# Designing a minibinder for a DUF2141 domain-containing protein

The target is a DUF2141 domain-containing protein from an unclassified Sphingorhabdus.

Target sequence: MMRYILALATIGLSVPTNAVVPPKSERGRNGADCRTSESGPAVRVDVLGLKDRRGKLILELYPENDSDFLQSDKILIAAGKPFRRVPMTTPNMGPVTMCVRAPAPGNYALVLLHDRDDNGKFGLSGDGVGFANNPKLGFRKPRAKVAGLAVGSGVRSISIVMNYRQGFGVGPIKGQAAEGQP

Starting minibinder: DENELDEEMLAGFAMTTYFAVMNGEELTEEFLKSMIKEMKKEGLPESVEELIYEFYEEAKKLGKEYKSGEISNKELDEKMEEKFKKALRKHR

In silico complex, binder last:
Amino acid sequence: MMRYILALATIGLSVPTNAVVPPKSERGRNGADCRTSESGPAVRVDVLGLKDRRGKLILELYPENDSDFLQSDKILIAAGKPFRRVPMTTPNMGPVTMCVRAPAPGNYALVLLHDRDDNGKFGLSGDGVGFANNPKLGFRKPRAKVAGLAVGSGVRSISIVMNYRQGFGVGPIKGQAAEGQP
Amino acid sequence: DENELDEEMLAGFAMTTYFAVMNGEELTEEFLKSMIKEMKKEGLPESVEELIYEFYEEAKKLGKEYKSGEISNKELDEKMEEKFKKALRKHR
Repeated sequence: MMRYILALATIGLSVPTNAVVPPKSERGRNGADCRTSESGPAVRVDVLGLKDRRGKLILELYPENDSDFLQSDKILIAAGKPFRRVPMTTPNMGPVTMCVRAPAPGNYALVLLHDRDDNGKFGLSGDGVGFANNPKLGFRKPRAKVAGLAVGSGVRSISIVMNYRQGFGVGPIKGQAAEGQP
Repeated sequence: DENELDEEMLAGFAMTTYFAVMNGEELTEEFLKSMIKEMKKEGLPESVEELIYEFYEEAKKLGKEYKSGEISNKELDEKMEEKFKKALRKHR
């Protein structure tokens, strides 16, 4: 596992910085996975309204500001900003729950991607997207505060309803919005 | 009614394109053709299709500027919104 170390505070004791950029599958993974009996800071997400069980689900945590929300992971990591990514193969059946740790209590914005083709690329013609607070989607990304939440020292639980492209735009699937409810 | 549906189709396309740019994806001709094909299955009007082609050309320019670092994430948001609103004015 390759790590980036910023040496600004320790010039006299500098640790060599590796120049190799890790693969996307490794970026944002350090400290991202919730632990058994996770006590926080973390967000647990019930995933609702899946179109189907294909491919992978990818939960991402960002700083809650418009410049950083959905910014390149390379840029965020290089700047020492909080970014976390938790991938999961979409479960074949049953309730779907994901969890991501935050580095500290604070305000974060969350996005959930359903990469149905499992090609590592987001293609809205077939893929899905959801955000914390389940805002109605328009022509652009939600502002970070709209997709944001405060995370304390514990585990914050939320639900995200997935959106897919449909005839009138991008929104929840009719009848699928209840998937995963009791 | 008819204009609301056309505007929602244009907005859905704009959002799809916007997310592709945000993910660092190149906006190719192949991507556009695939999107148009899917939208035609849902009844894409010719007038909206013309606006989509025009919007896509602007989005490709912005995507290159964003990927190169010439514009920030915030500038991308503002410029994409401007181009979308321009397309809406032309439709109305």

Every structure and binding effect here is computed, with nothing measured.

## Trial 1: D6S/N23Y

D6S/N23Y is predicted to bind more strongly than the starting design. On the binder's first helix, N23 only grazes target F122, whereas Y23 rests against L70, L113 and F122 and hydrogen bonds to E60. An aromatic ring suits this hydrophobic patch and probably explains the gain, since position 6 has no lasting contact either way. The pair becomes the working design.

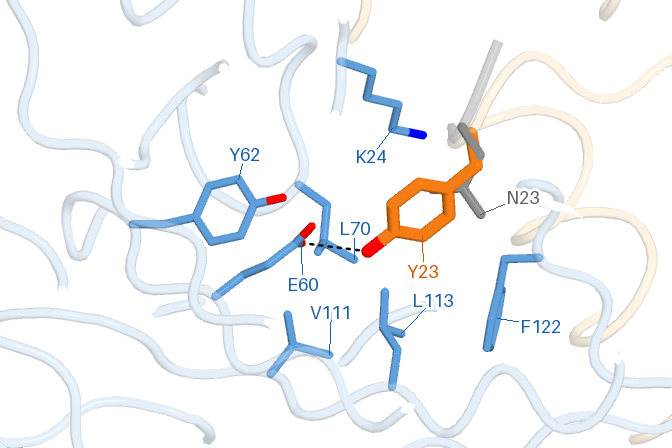
N23Y near target E60, L70, L113 and F122, with the old side chain gray, the new one orange and target residues blue. Only one of the repeated predictions is pictured each time, with dashes for its possible hydrogen bonds; the discussion ignores those that don't recur across predictions.

## Trial 2: E25D/N73D/E81D

The prediction for E25D/N73D/E81D is a large loss of affinity. In the working design, loop residue E25 hydrogen bonds to the target's F122 backbone, while on helix 4, N73 touches target Q71 and E81 forms a salt bridge with R140. Shorter acids may fall short of these partners, but the variant cannot be placed reliably, so the cause is uncertain.

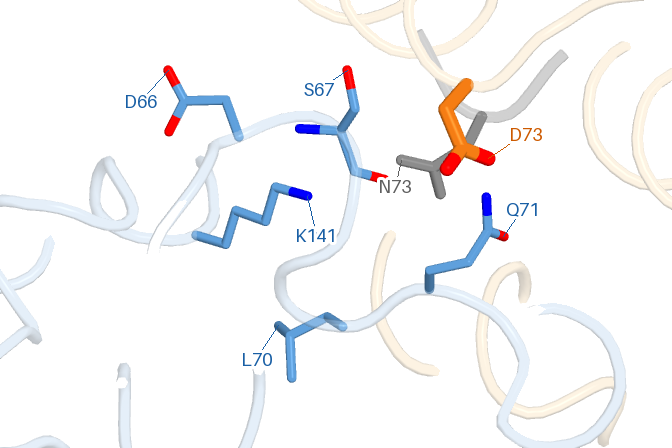
N73D laid onto the earlier design's pose, near target D66, S67 and Q71.

## Trial 3: Y66M

With Y66M, modelled engagement of the target weakens. On helix 3, the binder's tyrosine hydrogen bonds to target Q71. Methionine has no hydroxyl and makes no lasting contact, which likely explains the decline, although contacts also shift elsewhere. Y66 stays.

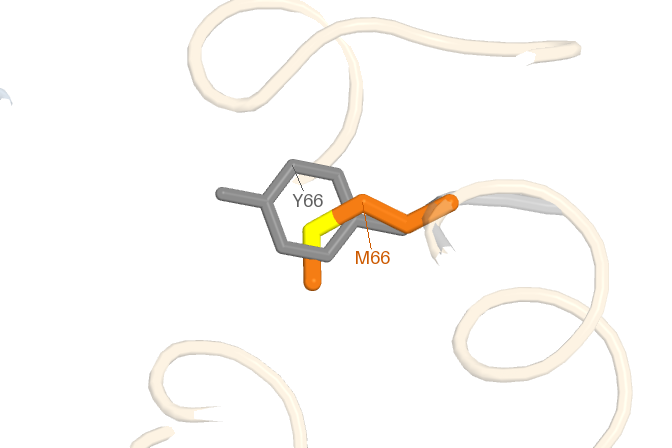
Y66M, with the old binder laid onto the new pose and no target residue close enough to draw.

## Trial 4: E2I/M15L/M35W/L88M

E2I/M15L/M35W/L88M is expected to bind far better. On helix 1, M15 meets target L137, F139 and R140, and L15 extends that reach to L124, G138 and V170. On helix 2, W35 keeps methionine's contact with target R165 and trades S125 for the aromatic F168. Positions 2 and 88 stay off the interface. Better hydrophobic packing is a plausible cause, though no substitution is tested alone. All four carry forward.

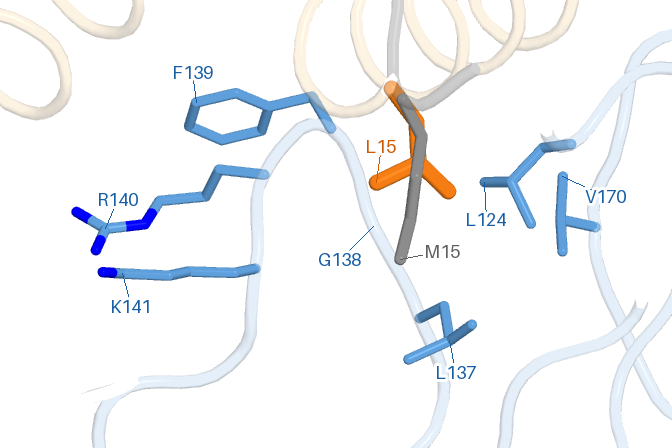
M15L among target L124, L137, F139 and V170.

## Trial 5: E25P/F31M/E38R/E81S

The E25P/F31M/E38R/E81S variant is predicted to associate far less readily than the working design. The binder's P25, M31 and R38 touch target K121, L124 and S125, respectively, where the old residues only brushed the surface. S81 still meets target F139 but gives up glutamate's salt bridges to R140 and R143. Losing that charge pairing may outweigh the new contacts, and the set is dropped.

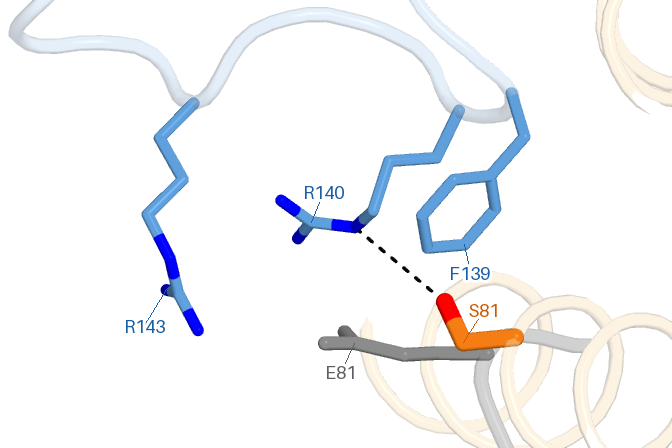
E81S beside target F139, R140 and R143.

## Trial 6: A11E/K74L/F84Y

A11E/K74L/F84Y binds more strongly in the prediction. On helix 1, E11 lies against target G138 and F139, which alanine hardly reaches. On helix 4, L74 settles against target D66 and S67, where lysine only skimmed S67, and Y84 keeps phenylalanine's contact with F139. Fuller coverage of these loops may be what helps, and all three join the working design.

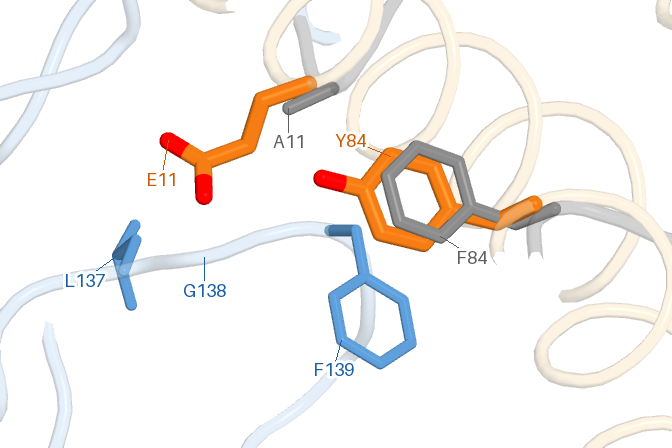
A11E and F84Y near target L137, G138 and F139.

## Trial 7: T16F

T16F comes out roughly neutral for predicted affinity. On helix 1, threonine touches target L124, and phenylalanine adds S125, R165 and V170. Its binder neighbor L15 loses contact with target L137, so the extra bulk may simply trade one fit for another. T16 stays.

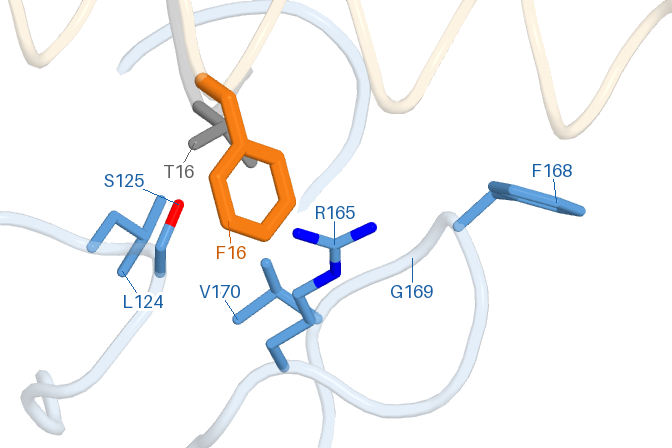
T16F near target L124, S125, R165 and V170.

## Trial 8: Y18L/Y84F

Computed engagement wanes with Y18L/Y84F. On helix 1, L18 meets target R140 and K141 just as tyrosine does, and F84 still meets F139, so the direct contacts do not explain the loss. An aromatic face may suit those positively charged side chains better than leucine, but the reversal at position 84 could also contribute. Both tyrosines remain.

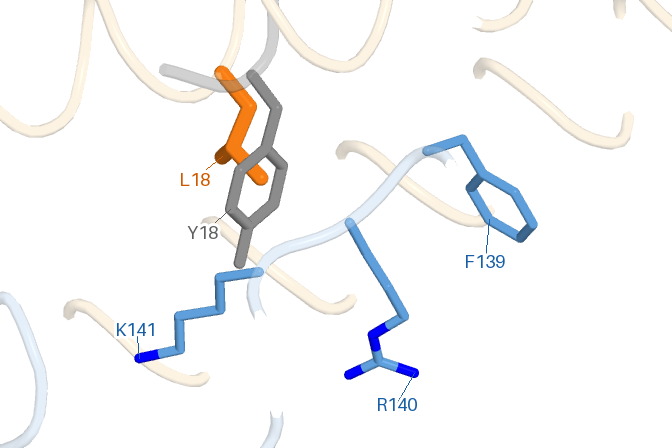
Y18L beside target F139, R140 and K141.

## Trial 9: L5D/Y66E/Y84K

L5D/Y66E/Y84K is expected to bind far worse, and it yields no trustworthy placement on the target. In the working design, L5 and Y84 cover the target's F168 and F139 rings, while Y66 hydrogen bonds to Q71. Charged replacements are probably poor partners for those rings, though the blame cannot be divided. None is kept.

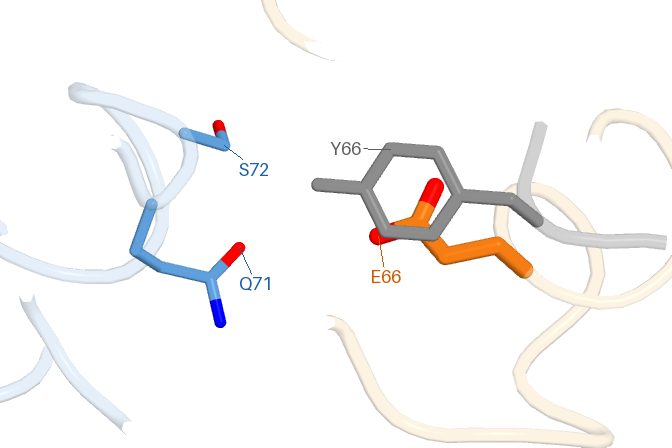
Y66E near target Q71 and S72.

## Trial 10: E11M/L15G/Y23F

The modelled E11M/L15G/Y23F variant associates much less readily. M11 only grazes target F139, while F23 retains F122 and adds L70 and L113. The starkest change is at binder position 15, where leucine's broad contact shrinks to a light touch on target G138 and F139. Glycine leaves a gap and tends to destabilize helices, making it the likeliest cause. The working design stands.

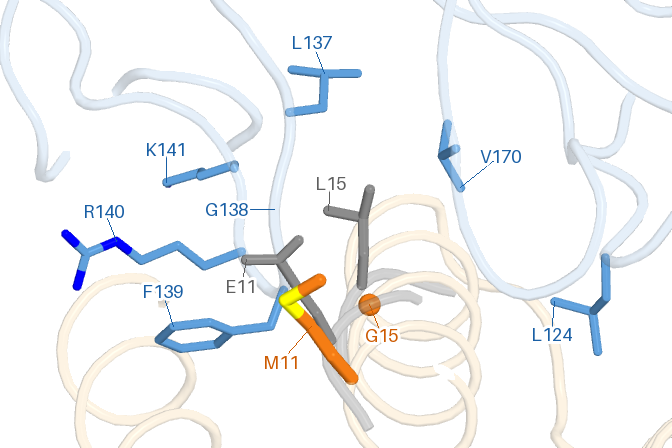
L15G and E11M near target L124, L137, G138, F139 and V170.

## Trial 11: K85F

K85F is predicted to bind about as strongly as the working design. On helix 4, lysine has no lasting target contact, whereas phenylalanine reaches target F139. The binder already surrounds that ring with E11, L15, E81 and Y84, so another partner may add little. K85 stays.

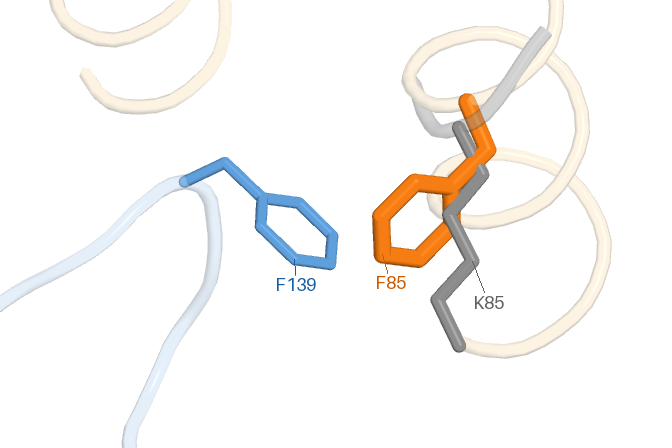
K85F beside target F139.

## Trial 12: D77Y

D77Y sharply reduces predicted affinity. On helix 4, aspartate forms salt bridges with target R140 and K141. Tyrosine touches more of that loop, from F139 to P142, and hydrogen bonds to the K141 backbone, but it carries no charge. This single substitution suggests that charge pairing matters more here than added surface, although the bulky ring may also disturb the fit. D77 stays.

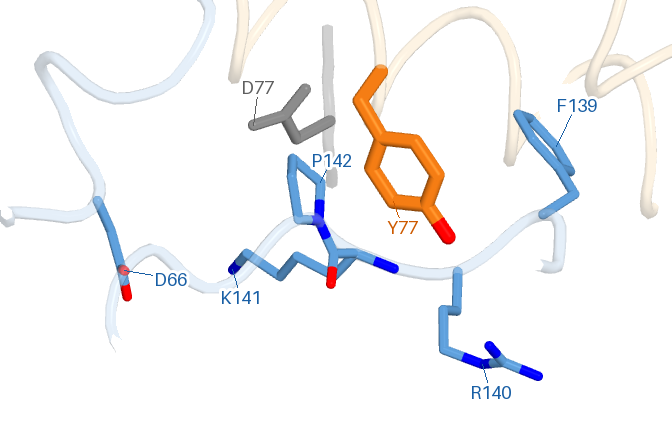
D77Y near target F139, R140, K141 and P142.

## Trial 13: N73L

Modelled engagement strengthens with N73L. On helix 4, asparagine hydrogen bonds to the target's S67 backbone, while leucine gives up that bond and leans against Q71. A nonpolar side chain may be easier to bury here, and leucine also favors helices. L73 enters the working design.

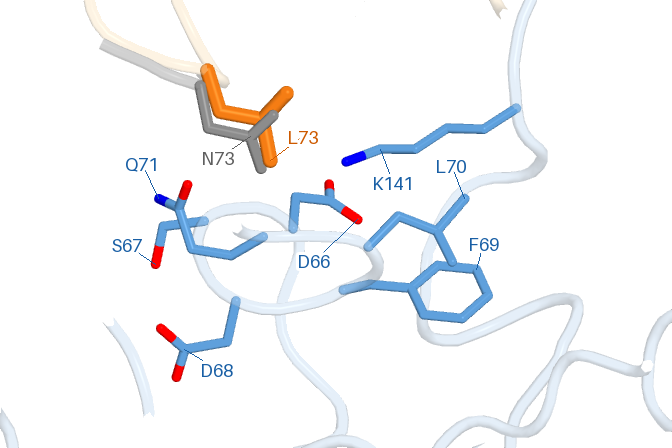
N73L near target S67, L70 and Q71.

## Trial 14: M22A/E42D/L44R/D77V

M22A/E42D/L44R/D77V is expected to bind much worse, and its position on the target is unresolved. In the working design, M22 touches target L70, while E42 on helix 2 and L44 in the following loop flank F168. Valine at 77 cannot form the salt bridges to target R140 and K141, echoing D77Y, but the other substitutions may hurt too. All are discarded.

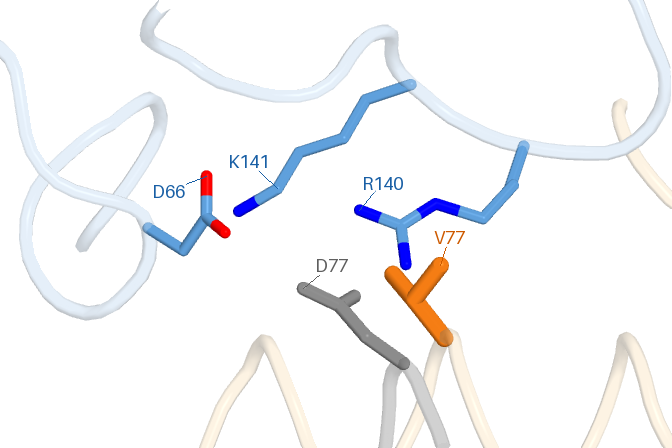
D77V laid onto the earlier design's pose, near target D66, R140 and K141.

## Trial 15: A20K

The A20K variant is predicted to associate about as readily as the working design. Neither side chain at this helix 1 position makes lasting contact with the target, which probably explains the tolerance, despite some lost contacts elsewhere. A20 stays.

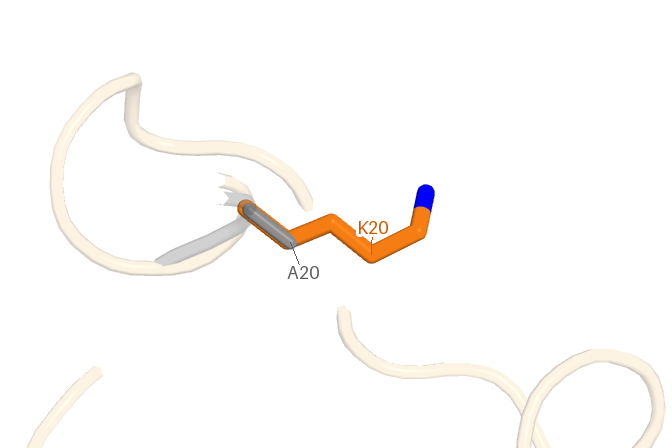
A20K, with no target residue close enough to draw.

## Trial 16: E11Q

E11Q binds about as strongly in the prediction. The binder's glutamate lies against target G138 and F139, while glutamine keeps G138, hydrogen bonds to its backbone and lets go of F139. The negative charge therefore seems dispensable at this position. E11 is retained.

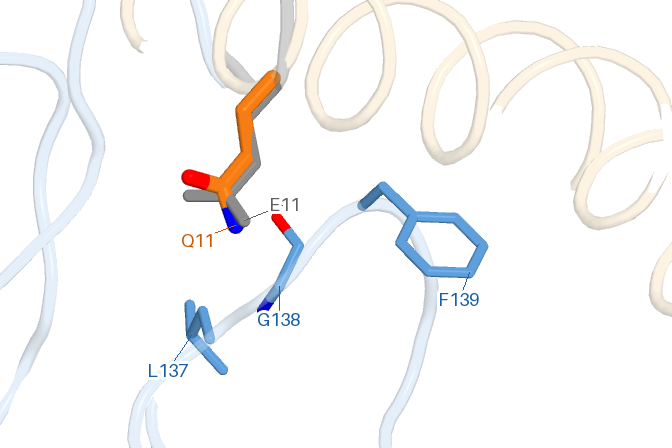
E11Q near target L137, G138 and F139.

## The final design

The best design comes from trial 13 and is predicted to bind far better than the start. It carries E2I/D6S/A11E/M15L/N23Y/M35W/N73L/K74L/F84Y/L88M.

Final sequence: DINELSEEMLEGFALTTYFAVMYGEELTEEFLKSWIKEMKKEGLPESVEELIYEFYEEAKKLGKEYKSGEISLLELDEKMEEKYKKAMRKHR

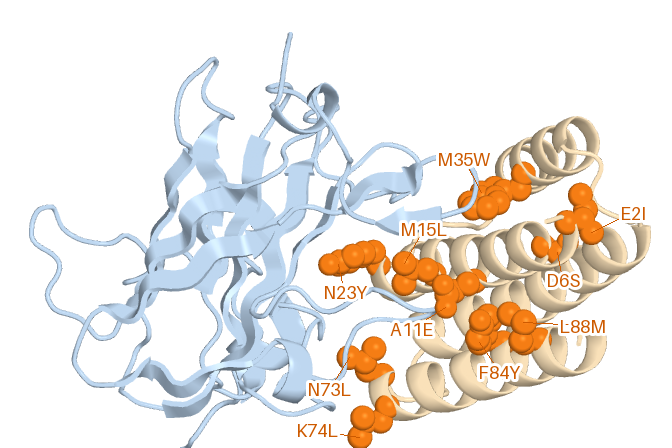
The whole final complex, with the target pale blue, the binder pale orange and side chains that differ from the start as orange spheres.

## What this target wants

The predictions favor a hydrophobic face on binder helix 1, with L15 against target L124, L137, F139 and V170, and aromatic F19 and Y23 at F122. Binder L5, W35 and L44 gather around target F168, and Y84 covers F139. Much of this support comes from combined substitutions or contacts alone, so individual contributions remain uncertain.

The target's basic loop appears to want acids: binder D77 for R140 and K141, and E81 for R140 and R143, with Y18 alongside. Near target Q71, the predictions favor a hydrogen-bonding tyrosine at binder position 66 and leucine at 73, with L74 against D66 and S67.

They argue against removing the charge at 77 or swapping Y66 for methionine. Less directly, they disfavor glycine at 15, shorter side chains at 81 and charges at 5 or 84. Extra aromatic bulk at 16 or 85 adds contacts without a predicted benefit.